# Nanobody mutations at a strand and loop surface of a response regulator

A surface of short strands and loops asks a binder to cover nonpolar patches while compensating nearby charges and exposed backbone groups for the water they lose. The site considered here, on a response regulatory domain-containing protein from Pseudomonadota, poses this problem to a nanobody. All structures and binding effects described are computed, not measured.

Target sequence: MTQSKPSIAIVEDDSDQLHSIEEFLLDSGYSVWGAGSAEAFYKGFTVQPVDVVLLDLGLPGEDGLSVASLLKSRPEVGVIILSARDSLDDRLAGMRAGADRYLVKPVNLLELAANIDATASRLAPRTAVDPAGSLIAATIPVAKAACWVLAMKDWVLSSPQGKCLPLTTHEFMFLQQLLRADGQPVSKRDLSTHLFGARAQNGAERLNLLLTRLRKKAAEAFSEPLPVKTLHQIGYAFTASAQLVQDTQRLH

Starting nanobody: DVQLVESGGGLVQAGGSLRLSCAASGFTFGEALMYWGRQAPGKGREWVSFINEYGNFIAYASSVKGRFTISRDNAKNTLYLQMNNLKPEDTALYYCAKEDETEDGDTSSWGQGTQVTVSS

Structure prediction before any mutation:
């Protein structure tokens, strides 16, 4: 039937932030509960395990990295760190502790939801929607038709020749929005809102920079131009045949 | 400099047809995505259709799909828009454009436009 959303625990000592994230995720259809400390999380997790944990590193008492390390023994549980710290050392420490993702505050809530879904999809399938899904996973080729492929679970763009480019969160969200539009242009305003939120003041500039960097990466990876075109005062469009696919992440 | 010169507009009765042309110069036409836009009086700019540089990927706004056909002749550096079954709401200044070439998303690559007026 419908794919159920992953269940989520939020570990955040700031009650306003916890409530804000919790409300957004509940309104988006997730099953969510919050804990204001590591100790409250451990108690809650014992009673009601979850698929994904959103973990603030600045917890009182036990360090958030200790929580991530404990969850590392639970490969079925995804861990996303939310942190005000963005230094390379802090990011590396979080990933080494066992996090699947590290997001720097303030977090765009749409970006957060995309990361939750991507992280949950790395886990063993919780629902087998149909037998073809299992067969597809066991025999997934990159699409053989001369078209582009965006793997939603792995965040990989593949060219028609099979060359691959791993994507950042914003690169994935940008391309996904364009591919969902099926060739229709998407306005810079709509893309900026989707990627950065409605309050972003420099969204168009950030989109231009994002696309400039993505085009450079694509030129190196594919030896051909990325088929994303800018239509002045209209927006962006993906201007070649493309498919959105789940992924082949079962191959580890 | 980029030049885009539209032609073929005019006054036509509802249900009628027009064919717009856009003569292009000042850039490598065969390497650029080309598109049509329109602007009715007192309204914002509306995208109509684009065609990629190879002619093998085309998209239309939902309001014109099935009635309008975009095409290009790279040998003549010309973009076309065949407009059939025209309606009064198609009344607008129609202009052609090429893709934005700057990394900053800024361009001045619109033509001056050709007026299409559809009477009821």
């Amino acid at each position: 039937m419908t794919q159920s959303k992953p269940s989520i625990a939020i570990v955040e000592d700031d009650s306003d932030q916890l409530h804000s994230i919790e409300e957004f995720l509940l309104d988006s259809g997730y099953s969510v509960w919050g804990a204001g400390s590591a100790e409250a999380f451990y108690k809650g997790f014992t009673v009601q395990p979850v698929d994904v944990v959103l973990l603030d590193l600045g917890l009182p008492g036990e360090d958030g990295l200790s929580v991530a390390s404990l969850l590392k023994s639970r490969p079925e549980v995804g861990v996303i760190i939310l942190s005000a710290r963005d230094s390379l050392d802090d990011r590396l420490a979080g990933m080494r502790a066992g996090a699947d993702r590290y997001l720097v505050k303030p977090v765009n809530l749409l970006e957060l939801a995309a990361n939750i879904d991507a992280t949950a999809s790395r886990l063993a399938p919780r629902t087998a929607v149909d037998p073809a899904g299992s067969l597809i996973a066991a025999t997934i080729p990159v699409a053989k038709a001369a078209c582009w492929v965006l793997a939603m679970k792995d965040w990989v763009l593949s060219s028609p020749q099979g060359k691959c480019l791993p994507l950042t969160t914003h690169e994935f969200m940008f391309l996904q929005q364009l591919l969902r539009a099926d060739g229709q242009p998407v306005s810079k305003r709509d893309l900026s809102t989707h990627l950065f939120g409605a309050r972003a003041q420099n969204g168009a500039e950030r989109l231009n920079l994002l696309l400039t960097r993505l085009r450079k990466k694509a030129a190196e990876a594919f030896s051909e131009p990325l088929p994303v075109k800018t239509l002045h005062q209209i927006g962006y469009a993906f201007t070649a045949s493309a498919q959105l696919v789940q992924d082949t992440q079962r191959l580890h | 400099d980029v030049q885009l010169v539209e032609s073929g507009g005019g006054l036509v009765q509802a249900g009628g047809s027009l064919r717009l042309s856009c003569a292009a110069s000042g850039f490598t036409f065969g390497e650029a995505l080309m598109y049509w836009g329109r602007q009715a009086p007192g309204k914002g700019r509306e995208w109509v259709s684009f065609i990629n540089e190879y002619g093998n990927f085309i998209a239309y706004a939902s309001s014109v799909k099935g009635r309008f056909t975009i095409s290009r002749d790279n040998a003549k550096n010309t973009l076309y828009l065949q407009m059939n079954n025209l309606k009064p709401e198609d009344t607008a200044l129609y202009y052609c454009a090429k893709e934005d070439e700057t990394e900053d998303g800024d361009t001045s690559s619109w033509g001056q436009g050709t007026q299409v007026t559809v009477s009821s």

Numbering is sequential along each chain and follows no antibody scheme.

## Step 1: A59R

With A59R in CDR2, predicted affinity rises sharply. Alanine only grazes target G183, whereas arginine lies against it and reaches target D182, forming a salt bridge and a hydrogen bond to its backbone. Its long, positive side chain plausibly suits this acidic loop. Binder Y54 also gains contact with target K43, G44 and V47, while binder F57 leaves target S241. The mutation is carried forward.

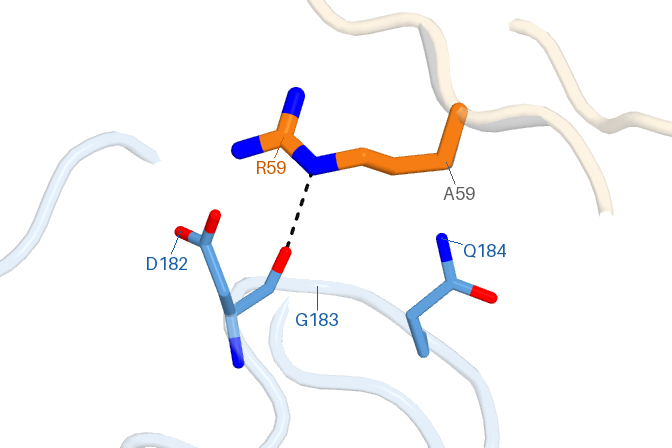
A59R near target D182, G183 and Q184, with the old binder laid onto the new pose, the old side chain gray, the new one orange and target residues blue. These views use one predicted model apiece and draw its polar contacts as dashes; some don't hold up in repeat predictions, and the text doesn't count them.

## Step 2: F57Y

The calculation disfavors F57Y in CDR2. Phenylalanine covers target G183, T239 and A240; tyrosine trades G183 for S241. Binder R45 loses its hydrogen bond to target Q233, and binder F50 its contact with target P185 and L231, suggesting that accommodating the hydroxyl disturbs the wider fit. F57 stays.

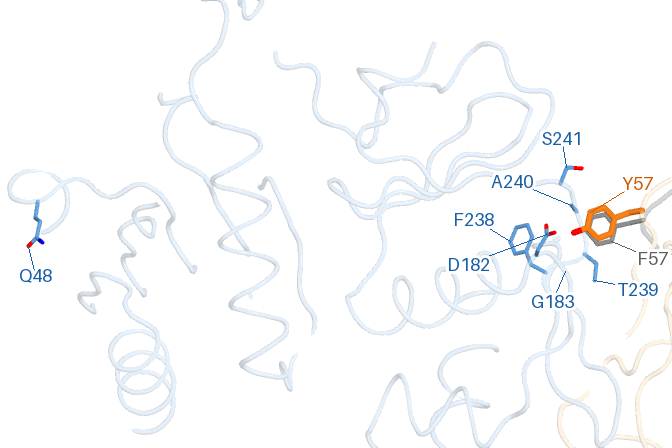
F57Y beside target G183, T239, A240 and S241.

## Step 3: R59A and D104E

The modelled interface deteriorates greatly under R59A in CDR2 and D104E in CDR3. Alanine still touches target G183 but cannot bond to D182, and binder Y54 loses its target contacts. Neither acid at binder position 104 engages the target steadily, so the loss of arginine is the likelier cause. Neither mutation is kept.

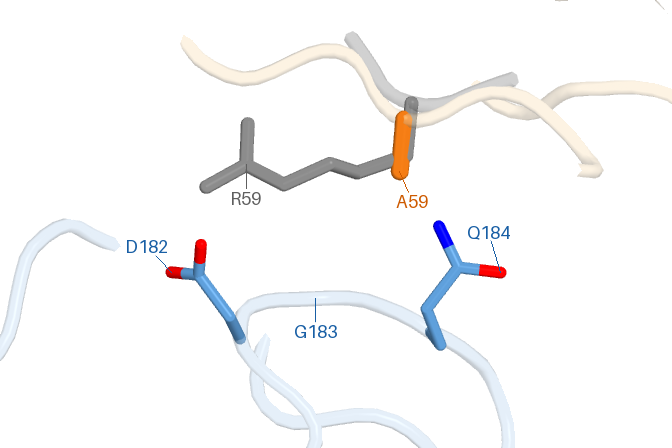
R59A beside target D182, G183 and Q184.

## Step 4: Y35N, F57L, E101L and D106N

Together, Y35N in CDR1, F57L in CDR2, and E101L and D106N in CDR3 are strongly disfavored. Beforehand, binder Y35 rests on target L231 and bonds to the H232 backbone, F57 covers the patch around target T239, and the two CDR3 residues contribute little contact. The variant cannot be placed reliably, so its contacts are unknown. Removing both rings may cost packing, but no mutation is isolated, and all are discarded.

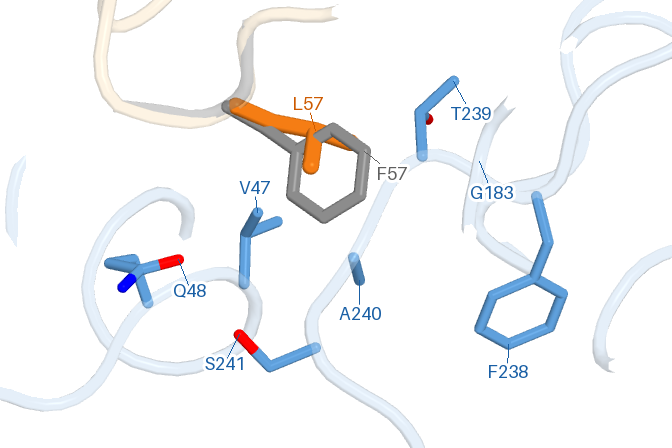
F57L near target G183, T239 and A240, with the variant laid onto the earlier pose.

## Step 5: G55F

Predicted affinity falls with G55F in CDR2. Glycine lightly brushes target W33, while phenylalanine finds no lasting partner. The nanobody shifts, and its R45, F50 and Y54 lose contact with target Q233, L231 and K43, respectively. The loop may need the small size or backbone freedom of glycine, which is retained.

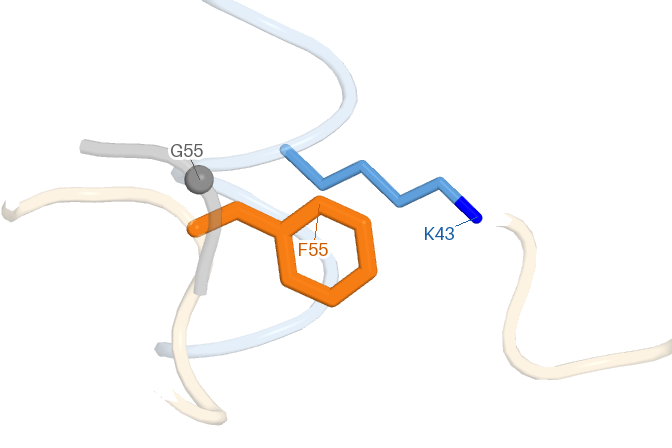
G55F with target K43.

## Step 6: Y35F

Y35F in CDR1 leaves predicted affinity essentially unchanged. Removing the hydroxyl eliminates the hydrogen bond to the target H232 backbone, but the ring keeps target L231 and adds I234, and binder D100 now bonds to H232. These gains may offset the loss. The best design so far still carries A59R alone.

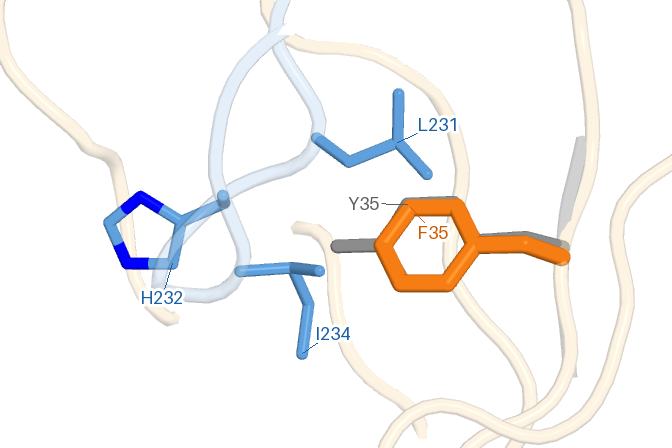
Y35F beside target L231, H232 and I234.

## Step 7: N52T, R59A, E99Y and S108D

Combining N52T and R59A in CDR2 with E99Y and S108D in CDR3 makes predicted affinity fall steeply. The set removes the side chains that form salt bridges from binder R59 to target D182 and from binder E99 to target K229; binder N52 and S108 have little or no contact to lose. Lost charge pairing is a plausible cause, although no dependable pose emerges to show it. The set is dropped.

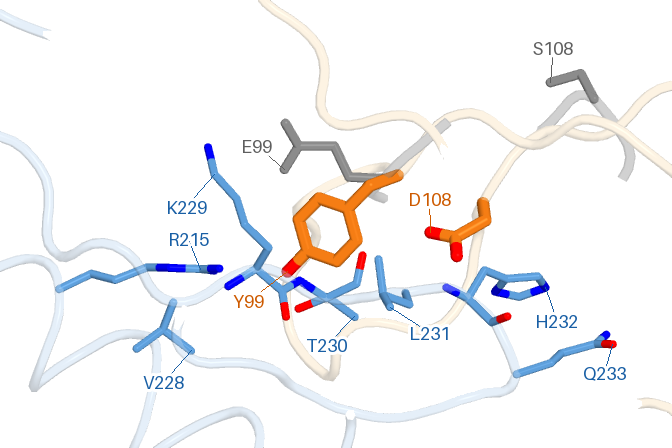
E99Y and S108D near target R215, K229 and H232, with the variant laid onto the earlier pose.

## Step 8: L33W

L33W in CDR1 is heavily disfavored by the calculation. Leucine sits among target K229, L231 and T239, whereas the tryptophan variant has no trustworthy placement. The indole is probably too bulky for this space against the strands, and leucine remains.

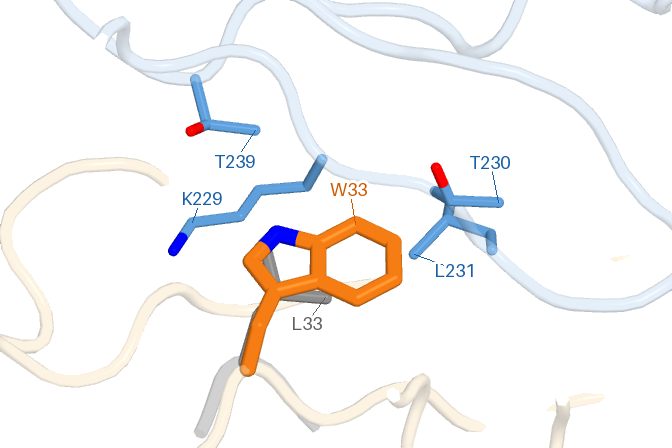
L33W among target K229, T230, L231 and T239, with the variant laid onto the earlier pose.

## Step 9: Y54N and F57Y

With Y54N and F57Y, both in CDR2, the modelled interface deteriorates. The short asparagine gives up the packing of binder Y54 against target K43, G44 and V47. Binder Y57 holds target T239 and A240 but loses G183, and binder F50 again leaves target P185 and L231. Since F57Y is disfavored alone, the cost of Y54N is uncertain. Neither is adopted.

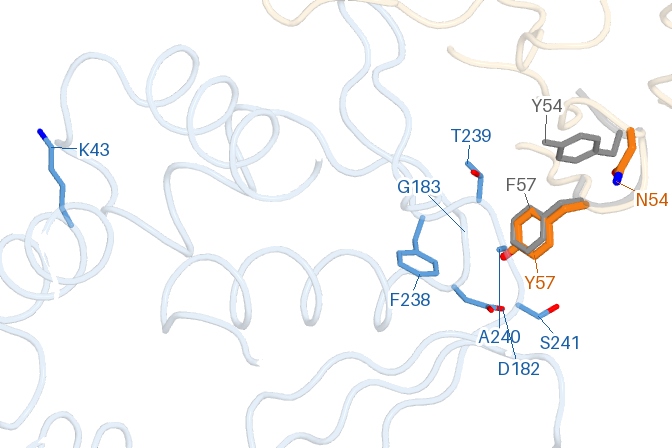
F57Y and Y54N with target K43, G183, T239 and A240.

## Step 10: Y35I and F50Y

The modelled interface improves with Y35I in CDR1 and F50Y in CDR2. Binder Y50 preserves the ring's contacts with target G183, P185, L231, A237 and T239 and adds a hydrogen bond to the G183 backbone. Isoleucine keeps target L231 but loses the bond to the H232 backbone, while binder D100 gains one to that histidine. Satisfying a backbone group from an already seated ring may explain the gain, though the mutations are not tested separately. Both join A59R.

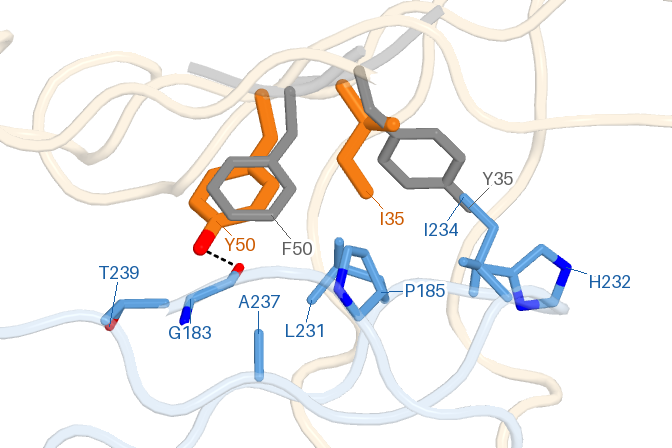
F50Y and Y35I with target G183, P185, L231 and H232.

## Step 11: E31K, I35Y, F57Y and E99S

The calculation favors the combination of E31K and I35Y in CDR1, F57Y in CDR2 and E99S in CDR3. Binder position 31 has no stable target contact before or after. The restored Y35 regains its bond to the target H232 backbone and touches I234 as well as L231. Binder Y57 exchanges target G183 for S241, and serine replaces the salt bridge to target K229 with a hydrogen bond to the T230 backbone.

The nanobody also moves: its W47 gains target L231 and its E101 gains target P225, while its Y50 leaves target P185 and L231 and its Y54 leaves target K43. This altered setting may accommodate the previously disfavored F57Y, but no single mutation can be credited. All four are carried forward.

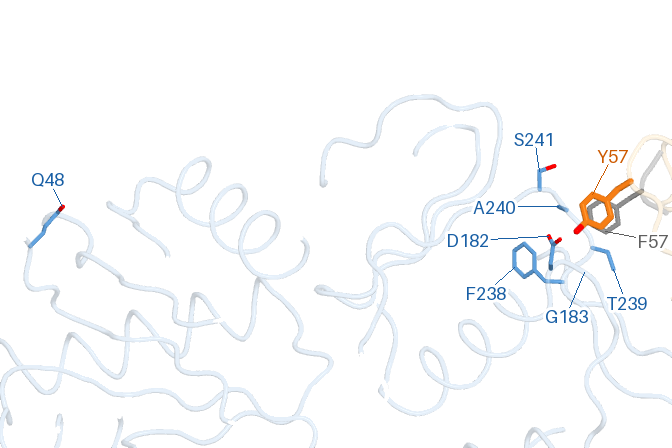
F57Y near target G183, T239, A240 and S241.

## Step 12: Y57F and S99Y

Predicted affinity falls markedly with Y57F in CDR2 and S99Y in CDR3. Phenylalanine adds target G183 to the existing packing. Binder Y99 loses serine's backbone bond, instead lying against target K229 and T230 and bonding to R215. Binder E101 and D106 gain salt bridges to R215, but binder Y35 loses its hydrogen bond, and W47 and E101 part from target L231 and P225, respectively. Bulk at position 99 may disturb the fit more than the new contacts repay. The pair is rejected.

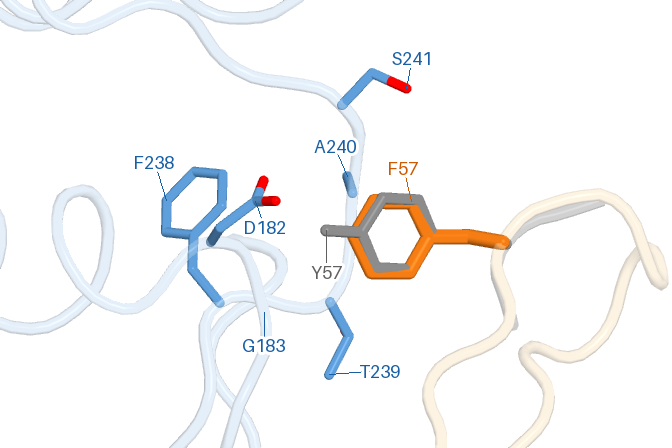
Y57F beside target G183, T239, A240 and S241.

## Step 13: Y57W and S99F

The pair Y57W and S99F, at the same positions, is strongly disfavored. Tryptophan keeps target T239, A240 and S241, while phenylalanine exchanges the T230 backbone bond for packing against target K229 and L231. Binder D100 and E101 gain polar contacts with target T230 and K229, yet binder W47 and E101 lose the same packing as in step 12. This again suggests crowding at position 99, although tryptophan may contribute. Y57 and S99 stay.

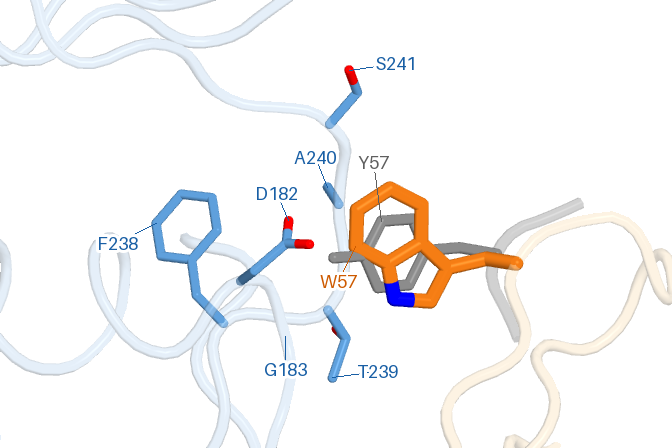
Y57W beside target T239, A240 and S241.

## Step 14: Y57E

Under Y57E in CDR2, the modelled interface deteriorates severely. Glutamate still touches target T239 and A240 and replaces packing on S241 with a hydrogen bond to its backbone, while binder E101 loses target P225. A carboxylate is probably costly to desolvate against this uncharged patch, and it covers less surface than a ring. Tyrosine is retained.

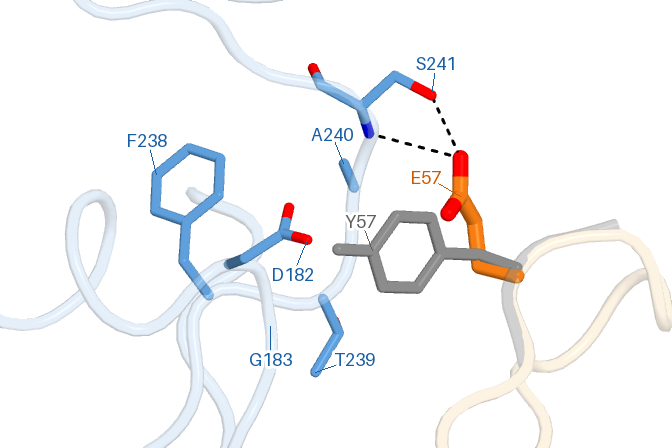
Y57E beside target T239, A240 and S241.

## The resulting design and the target's preferences

The best design overall comes from step 11. It differs from the start by E31K, F50Y, F57Y, A59R and E99S, and has a confidently modelled interface and much higher predicted affinity.

Final sequence: DVQLVESGGGLVQAGGSLRLSCAASGFTFGKALMYWGRQAPGKGREWVSYINEYGNYIRYASSVKGRFTISRDNAKNTLYLQMNNLKPEDTALYYCAKSDETEDGDTSSWGQGTQVTVSS

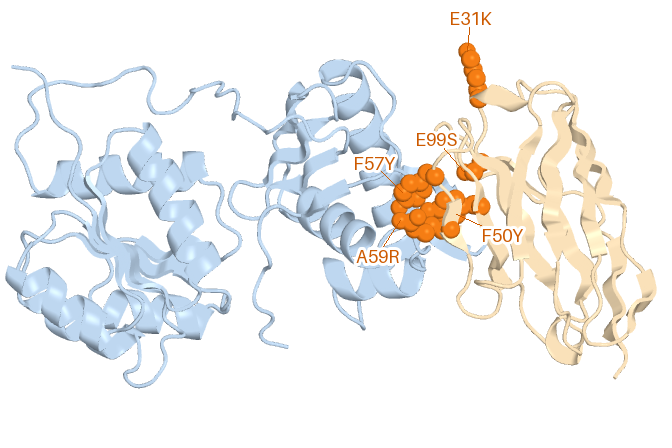
The whole final complex, with the target pale blue, the binder pale orange and side chains that differ from the start as orange spheres.

The predictions favor a binder that combines packing on the strands with bonds to exposed target backbone. The clearest single gain is arginine at binder position 59, paired with target D182. Binder L33, W47 and Y50 cover the surface around target P185, L231 and T239, with the Y50 hydroxyl reaching the G183 backbone. Binder position 35 accepts tyrosine, phenylalanine or, alongside Y50, isoleucine against target L231. Position 57 is best served by phenylalanine or tyrosine, depending on the surrounding mutations. Serine at 99 reaches the target T230 backbone, though it, like Y50, is favored only as part of a combination.

The predictions argue against removing R59 or placing tryptophan at binder position 33, phenylalanine at 55 or glutamate at 57. Every variant with an aromatic residue at 99 is also strongly disfavored, although each carries other mutations.